# Mutating a nanobody against beta-hydroxyacyl-ACP dehydratase

The target is beta-hydroxyacyl-ACP dehydratase from Companilactobacillus.

Target sequence: MTTKPENLIPQRYPFEFIDKFVRVEAGVEASAIKLISINEWFFSQDNPNNLIVPRPFVIEMMAQTGVGAILSLHEGENLNVFFGGIRNAMFFKDIVPGDVLNITVKMKKIKGKVGLGSGIVLRNEVVICKADLIFIIEG

Starting nanobody, numbered sequentially along the chain: QVQLVETGGGLVQPGGSLRLSCTASGFTSGAMFKTWYRQAPGKQRELVAVIFTGFDYSNYTDSVRGRFTISRDNTKNMVYLQMNSLKPEDTAVYYCNVGRNESWGQGTQVTVSS

The two are predicted to dock like this:
Amino acid sequence: MTTKPENLIPQRYPFEFIDKFVRVEAGVEASAIKLISINEWFFSQDNPNNLIVPRPFVIEMMAQTGVGAILSLHEGENLNVFFGGIRNAMFFKDIVPGDVLNITVKMKKIKGKVGLGSGIVLRNEVVICKADLIFIIEG
Amino acid sequence: QVQLVETGGGLVQPGGSLRLSCTASGFTSGAMFKTWYRQAPGKQRELVAVIFTGFDYSNYTDSVRGRFTISRDNTKNMVYLQMNSLKPEDTAVYYCNVGRNESWGQGTQVTVSS
């Protein structure tokens, strides 16, 4: 199932870091696409030689994808899902303008108020980032 | 609910300084980033600065880079915006936010006039 991010997650411009959800399996997995534009607000125009996506935004892309998997399980409910932390984050390659990122978050466990997910970011089928994500579910 | 209280605004001359403070309660410790926005009369709310929780990273819109500094005190759940070299175009109501589109405080007015 594909859907617009605003139909599933609360983040809006300029912190809507997902262009499209490609697959959402409620409570299990979500996959999304993010296209990296040279016009992203976090690229400094005073330093044009360093157009690399800062690592915190890559984590946020995975976090928003995982929130989609959690919130899809509870459609119509007034739940808030927050980022609770990361573990084992690995960044293998820099991300630059023109890249197309495929982001997948698989939920390992959703128990009580805690969600544990495993995130991976691909570019051209090459792993460029992965992390374990902790979500706090409030409602 | 998250509640946000912005303070520290005022009237200053061009070139002056102000330090804004944001007190947040509720779910703010779980937010990935904390931000400052501003809204001038008749304009849309715009991002000014961001600081990421758990990372040593902050960023700014180009018009304030080098003049404003965002910082935080996690033990007090406070976010600050140090504003130096203020210009008339910085005149706006300033808001903090914790990544929630629907949770806004009343803001604090900053007026820079000659």

All structures and outcomes here come from comparing computed models of the interface, not from measurements.

## Step 1: M32F/Y57L

Does M32F/Y57L make the binder–target association less stable?

Yes, it is predicted to become far less stable, so the parent sequence stays. In the parent, M32 of CDR1 lies against target I59, E60 and F83, while Y57 of CDR2 covers target P54, P56 and F57. The variant cannot be placed reliably. A rigid ring may fit poorly at 32, or leucine may cover the prolines less well than tyrosine.

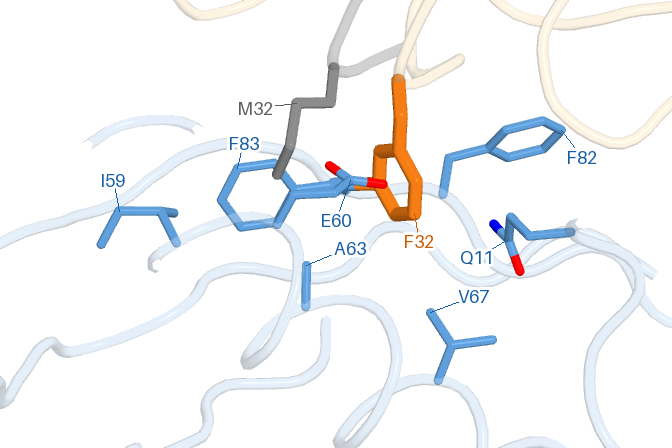
M32F is shown near target I59, E60 and F83, with the old side chain gray, the new one orange and target residues blue. Each close-up shows one of several predicted models, with close polar atoms joined by dashes; only those that persist from model to model count as bonds in the text.

## Step 2: F33R/F55L/Y57F

Does F33R/F55L/Y57F make this nanobody a weaker binder?

Yes, much weaker in the prediction, and it is dropped. The parent's F33 in CDR1 meets target F15 and E60, its F55 in CDR2 meets target P56, I59 and I86, and its Y57 lies alongside. No dependable arrangement emerges for the variant. Burying a charge at 33, shrinking 55 or removing the hydroxyl at 57 could each contribute.

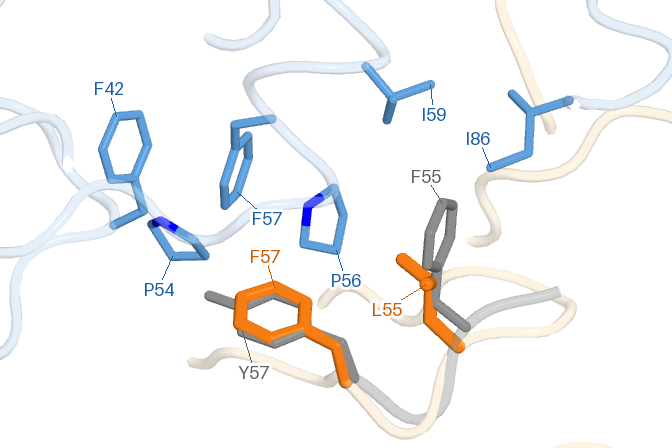
F55L and Y57F are overlaid on the parent's pose near target P54, P56, F57, I59 and I86.

## Step 3: F55W/R100L/E102R

What is the expected binding outcome of F55W/R100L/E102R?

Probably improved binding, and this becomes the parent sequence. Binder W55 keeps target P56 and I59 and reaches R55 and F91 in place of I86. In CDR3, L100 gives up arginine's hydrogen bond to target N80 but rests against N80 and F82. Binder E102 has no steady partner, whereas R102 meets target P10 and hydrogen-bonds to N80 and the L79 backbone. A broader ring, added nonpolar contact and a long hydrogen-bond donor are all plausible gains.

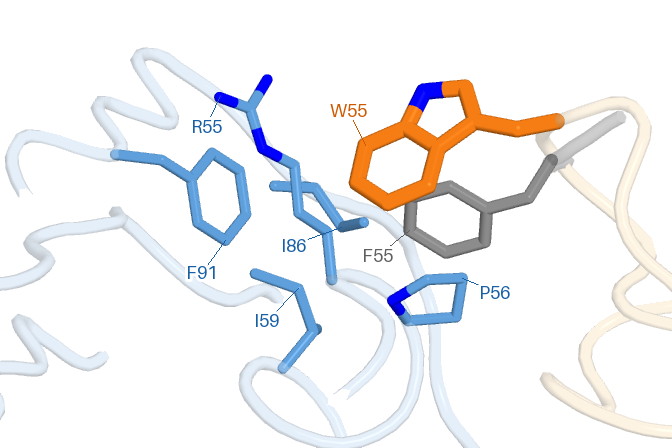
F55W is shown with target R55, P56, I59, I86 and F91.

## Step 4: G30D/Y57N

Does the G30D/Y57N variant lose affinity for the target?

Yes, a large loss is predicted, and the parent stands. The parent's G30 in CDR1 forms a backbone-to-backbone hydrogen bond with target F83, and its Y57 covers target P54, P56 and F57. The variant has no trustworthy placement. Aspartate may restrict the loop's shape, and small, polar asparagine seems ill suited to that nonpolar patch.

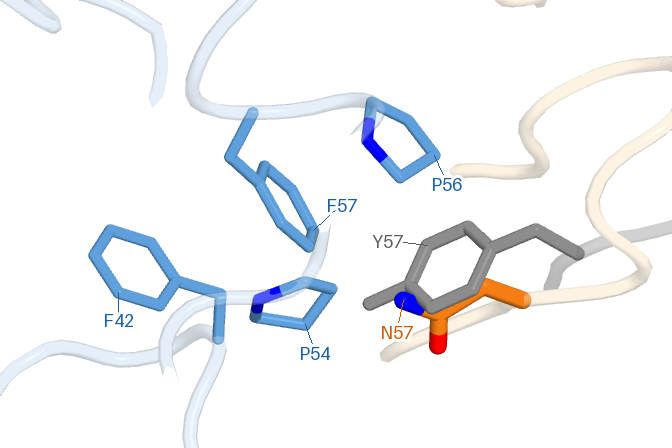
Y57N is shown with target F42, P54, P56 and F57.

## Step 5: F52Y/N59L

If F52Y/N59L were the only difference from the parent sequence, would binding remain the same?

No, it is expected to decrease, so neither CDR2 mutation is kept. Binder Y52 touches target P56 just as phenylalanine does. Binder L59 keeps target W41 and spreads over F42, Q45 and F57, but loses asparagine's hydrogen bond to the F42 backbone. Elsewhere, binder R65 gains target Q45 and binder W55 loses target I59. The added contact apparently does not repay the losses.

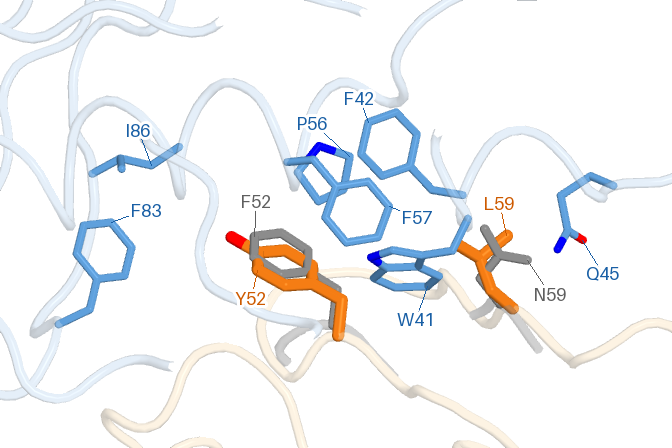
N59L and F52Y are shown with target W41, F42, Q45, P56 and F57.

## Step 6: A31G/F33M/N59K

Is binding diminished in the A31G/F33M/N59K variant?

No, modelled binding is enhanced, and all three mutations enter the parent sequence. Binder G31, like alanine, only grazes the target around F83. Binder M33 keeps target F15 and E60 while releasing P56 and F57. Binder K59 lies along target W41, F42 and F57 without the backbone hydrogen bond. The pose shifts, and binder F52 reaches target F57. A more pliable CDR1 may allow this settling, though no single mutation can take the credit.

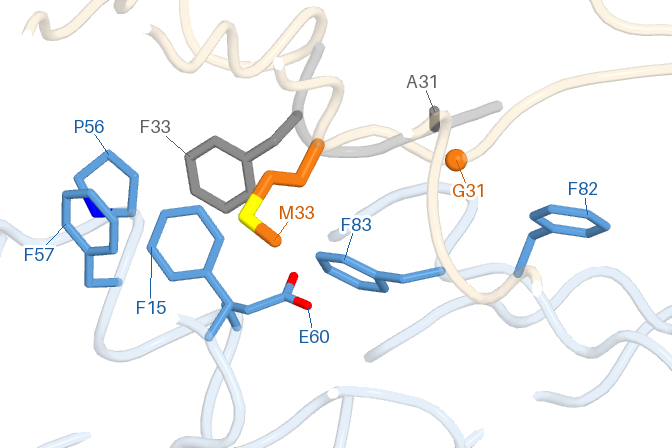
F33M and A31G are shown with target F15, E60, F82 and F83.

## Step 7: V50S/F52L/K59M

Does V50S/F52L/K59M make the association less stable?

Yes, far less stable by prediction, so the parent is retained. These CDR2 positions face a largely aromatic surface: V50 meets target F15 and W41, F52 meets target P56 and F57, and K59 meets target W41, F42 and F57. The variant's placement is too uncertain to read, but a polar serine and a smaller leucine could leave that surface poorly covered.

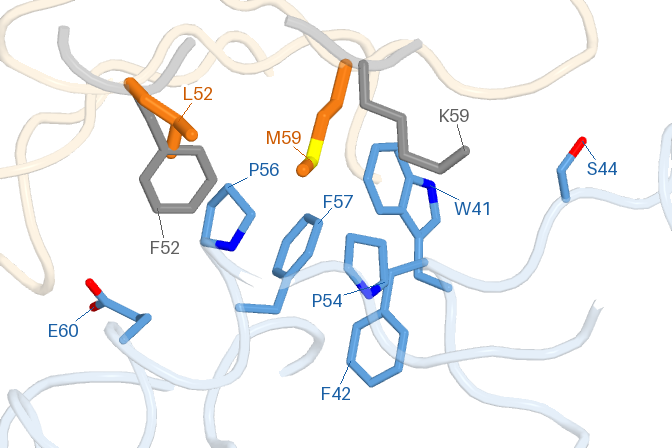
K59M and F52L are overlaid on the parent's pose near target W41, F42, P56 and F57.

## Step 8: Y57E/L100K/N101L

Would Y57E/L100K/N101L give a weaker binder?

Yes, a far weaker one is predicted, and it is set aside. The nanobody adopts a different pose. Its E57 only brushes target P56, losing P54 and F57. Binder K100 leaves target V67 and F82 for F17, W41 and a salt bridge with E16. Binder position 101 moves from faint contact with target P10 and N80 onto P14 and F15. Placing charges against nonpolar patches probably disfavors the parent's pose.

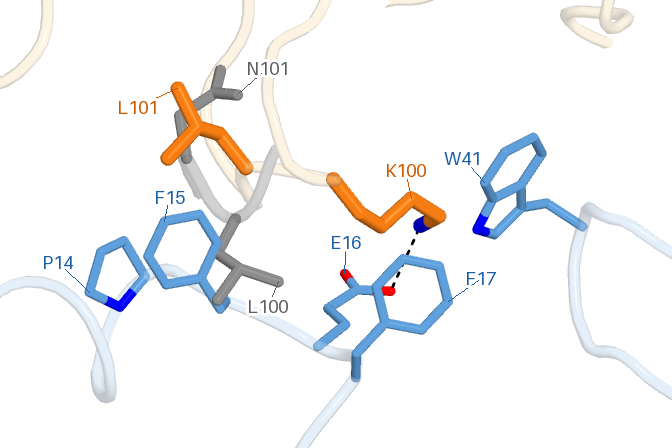
L100K and N101L are shown near target P14, F15, E16, F17 and W41, with the parent overlaid on the variant's pose.

## Step 9: G30Y/G31Q/R102S

What binding outcome is expected from G30Y/G31Q/R102S?

Probably diminished binding, which leaves the parent in place. Both parent glycines touch the target only lightly. Binder Y30 now skims target F83 and G84, Q31 leans on target F82, and S102 loses target P10. Binder M32 loses its backbone hydrogen bond to target F83 and its contact with G84 and G85. This may outweigh new polar links from binder K59 and D62 to target S44, Q45 and D46.

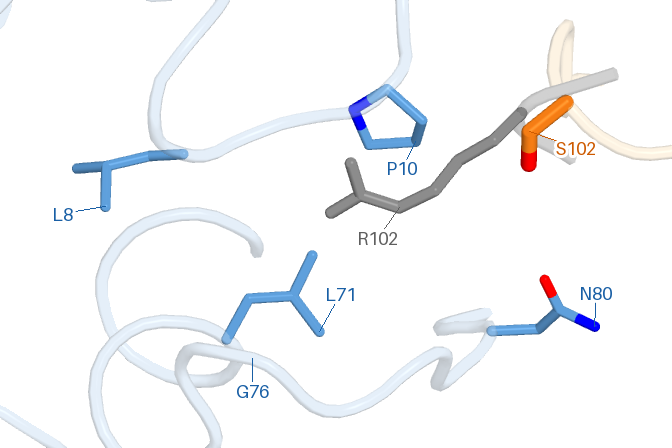
R102S is shown with target L8, P10, L71 and N80.

## Step 10: G31A/F52Y/R102K

Does the G31A/F52Y/R102K variant lose affinity?

Yes, computed affinity falls, and the variant is not kept. Binder A31 remains a light contact, Y52 retains target P56 and F57, and K102 keeps target P10 while adding a hydrogen bond to the L79 backbone. Binder W55 loses target R55, but the contacts do not clearly explain the decline.

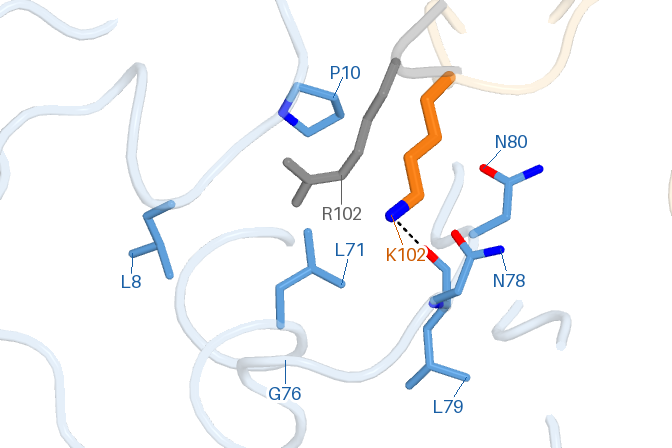
R102K is shown with target P10, L79 and N80.

## Step 11: T28I/W55L/R102Y

With T28I/W55L/R102Y as the only difference from the parent sequence, would binding stay the same?

No, it is predicted to drop sharply, so the parent continues. In CDR1, I28 trades threonine's hydrogen bonds to target E138 for contact with F82. Binder L55 holds only target P56, losing R55, I59, I86 and F91, and Y102 moves from target P10 to R12. The pose shifts, and framework Y37 gains target F15. Leucine seems too small to span the surface that tryptophan covers.

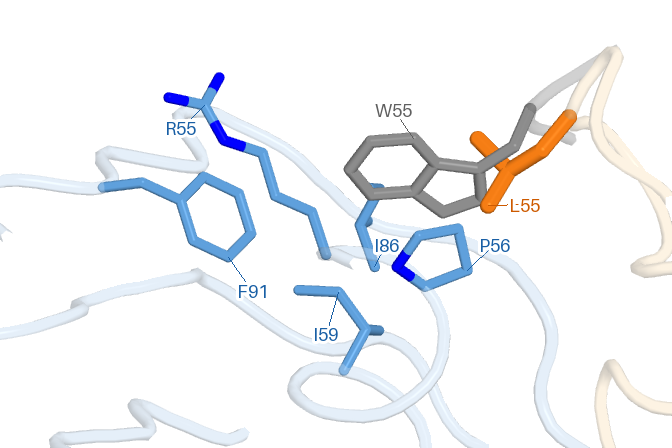
W55L is shown with target R55, P56, I59, I86 and F91.

## Step 12: S29N/K59Y/R102A

Is binding diminished in the S29N/K59Y/R102A variant?

Yes, predicted binding is diminished, and the parent stays. Position 29 in CDR1 remains a marginal contact. Binder Y59 keeps target W41 and F42 and hydrogen-bonds to the W41 backbone, but loses F57, while A102 loses target P10. Binder Y37 gains target F15. Binder M32 gains target I59 but gives up G84, G85 and the F83 backbone bond, a possible source of the decline.

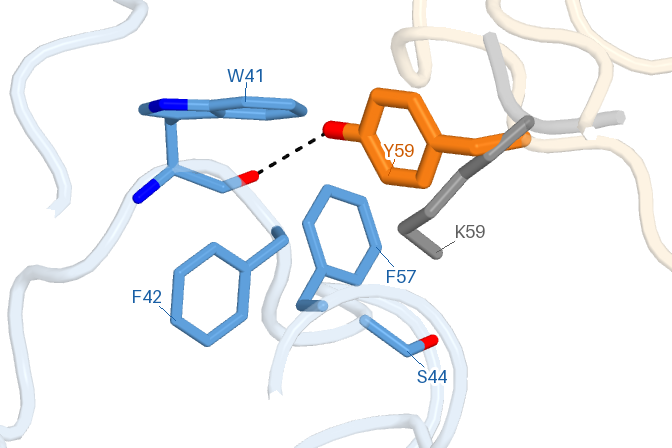
K59Y is shown with target W41, F42, S44 and F57.

## Step 13: F27Y/S29R/G31Q

Does F27Y/S29R/G31Q destabilize the association?

Yes, greatly so in the model, and these CDR1 mutations are discarded. Binder Y27 keeps target E138 but exchanges F82 for I136, and R29 loses serine's faint contacts. Binder Q31 rests on target F82 and hydrogen-bonds to the F83 backbone, while binder M32 loses its own bond there, along with target G84 and G85. Glutamine may compete for that strand. A new hydrogen bond from binder D62 to target Q45 does not appear to compensate.

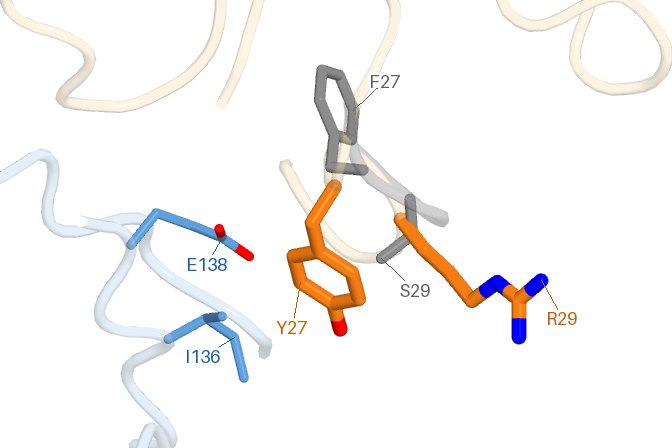
F27Y and S29R are shown near target I136 and E138, with the parent overlaid on the variant's pose.

## Step 14: W55V/Y57W/R102K

Does W55V/Y57W/R102K make the nanobody a weaker binder?

Yes, it is expected to be much weaker, and the parent is unchanged. Binder W57 preserves contact with target P54, P56 and F57, as K102 does with target P10, but V55 reaches only target P56. The pose shifts, bringing binder Y37 onto target F15 and loosening binder M32 from the target's F83–G85 strand. As in step 11, a small side chain at 55 is a likely contributor.

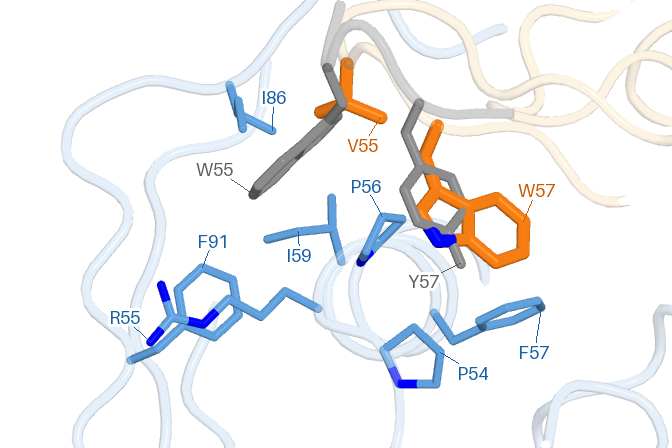
Y57W and W55V are shown with target P54, R55, P56, F57, I86 and F91.

## Step 15: G30L/G31L

What is the expected effect of G30L/G31L on binding?

Probably a large decrease, so both glycines stay. The glycines sit lightly beside target F82 and F83. Binder L30 makes only glancing contact with target F82, F83, G84 and I136, while L31 presses on target F82, and binder M32 loses target G84. These modest changes hardly explain so large an effect. The loop may need backbone shapes that glycine adopts more easily.

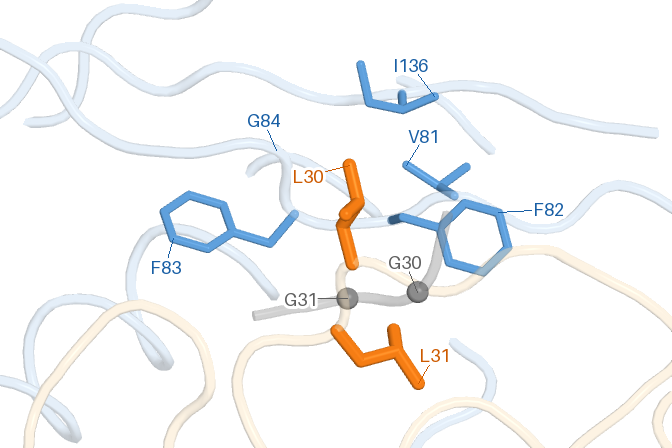
G31L and G30L are shown with target V81, F82, F83, G84 and I136.

## Step 16: T28H/M32H/M33Y

Does the T28H/M32H/M33Y variant lose affinity for the target?

Yes, a loss is predicted, and the parent holds. Binder H28 forfeits the hydrogen bonds to target E138. Binder H32 meets target I59, E60 and F83 and hydrogen-bonds to the P56 backbone, but lacks methionine's F83 backbone bond and its contact with G84 and G85. Binder Y33 keeps target F15 and E60, so the lost anchors at 28 and 32 seem the likelier causes.

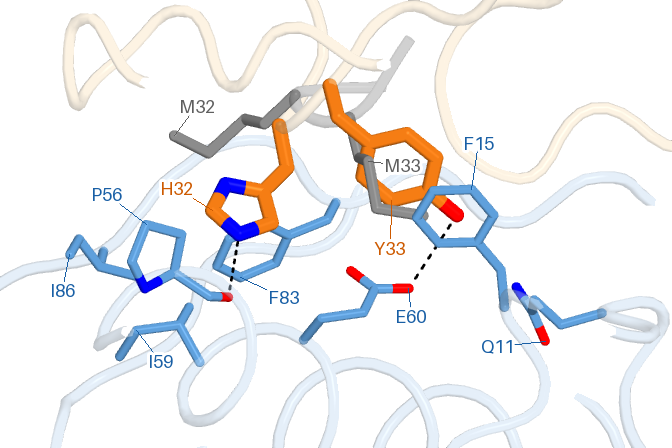
M32H and M33Y are shown with target F15, P56, I59, E60 and F83.

## Step 17: K59N/L100Y

If K59N/L100Y were the only change to the parent sequence, would binding remain the same?

No, it is predicted to increase, and both mutations are kept. Binder N59 restores the hydrogen bond to the target's F42 backbone and keeps W41. Where L100 meets only target V67 and F82, Y100 also reaches target P10, Q11, E60, V81 and F83, hydrogen-bonding to E60 and pairing backbones with V81. Tyrosine seems well suited to a largely nonpolar pocket containing an acidic group, though its effect is not isolated.

Elsewhere, binder M32, Y37 and Q44 gain target I86, F15 and Y13, respectively. Binder F52 loses target F57, and binder R65 loses a salt bridge to target D46.

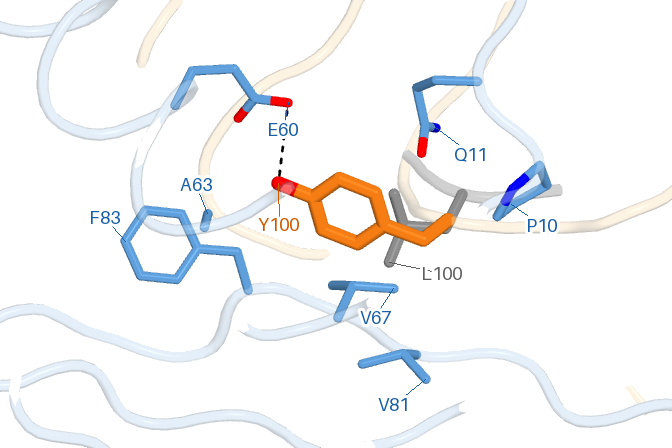
L100Y is shown with target P10, Q11, E60, V67, V81 and F83.

## The resulting design

The best design overall comes from step 17 and differs from the start by A31G/F33M/F55W/R100Y/E102R, with position 59 back at asparagine. It is predicted to bind far better than the starting nanobody, although confidence in its modelled interface is only moderate.

Final sequence: QVQLVETGGGLVQPGGSLRLSCTASGFTSGGMMKTWYRQAPGKQRELVAVIFTGWDYSNYTDSVRGRFTISRDNTKNMVYLQMNSLKPEDTAVYYCNVGYNRSWGQGTQVTVSS

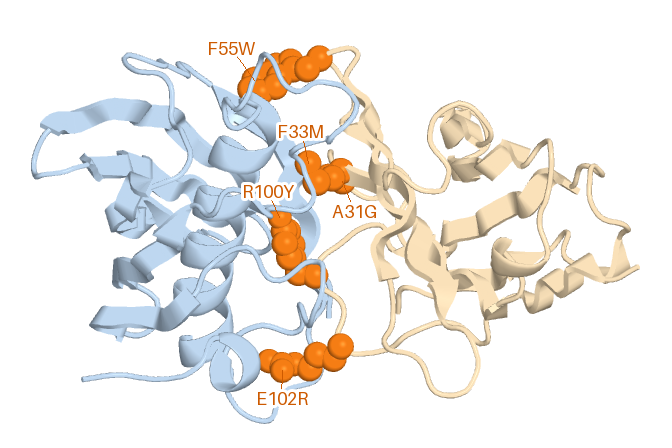
The final complex is shown with the target pale blue, the binder pale orange and side chains that differ from the start as orange spheres.

## What this target wants from a binder

Every step combines mutations, so preferences at single positions are inferences.

In CDR1, the predictions favor small residues at 30 and 31, ideally glycine, and M32 lying along the target's F83–I86 strand with its backbone hydrogen bond intact. Binder F27 and T28 sit near target E138, and M33 covers target F15 and E60.

In CDR2, they favor aromatic coverage around target P56 from F52, W55 and Y57, with tryptophan extending to target F91. Binder V50 and N59 and framework Y37 and L47 cover the surface around target F15 and W41.

In CDR3, they favor tyrosine at 100, offering both a ring and a hydrogen bond to target E60, and arginine at 102 against target P10.

The predictions argue against bulky residues at binder 30 and 31, small aliphatic residues at 55, and charged or small polar groups at 50 and 57. Every variant that replaces binder M32, F52, Y57 or R102 fares worse, even when the swap is conservative. New peripheral contacts do not appear to make up for loosening CDR1 from the target strand.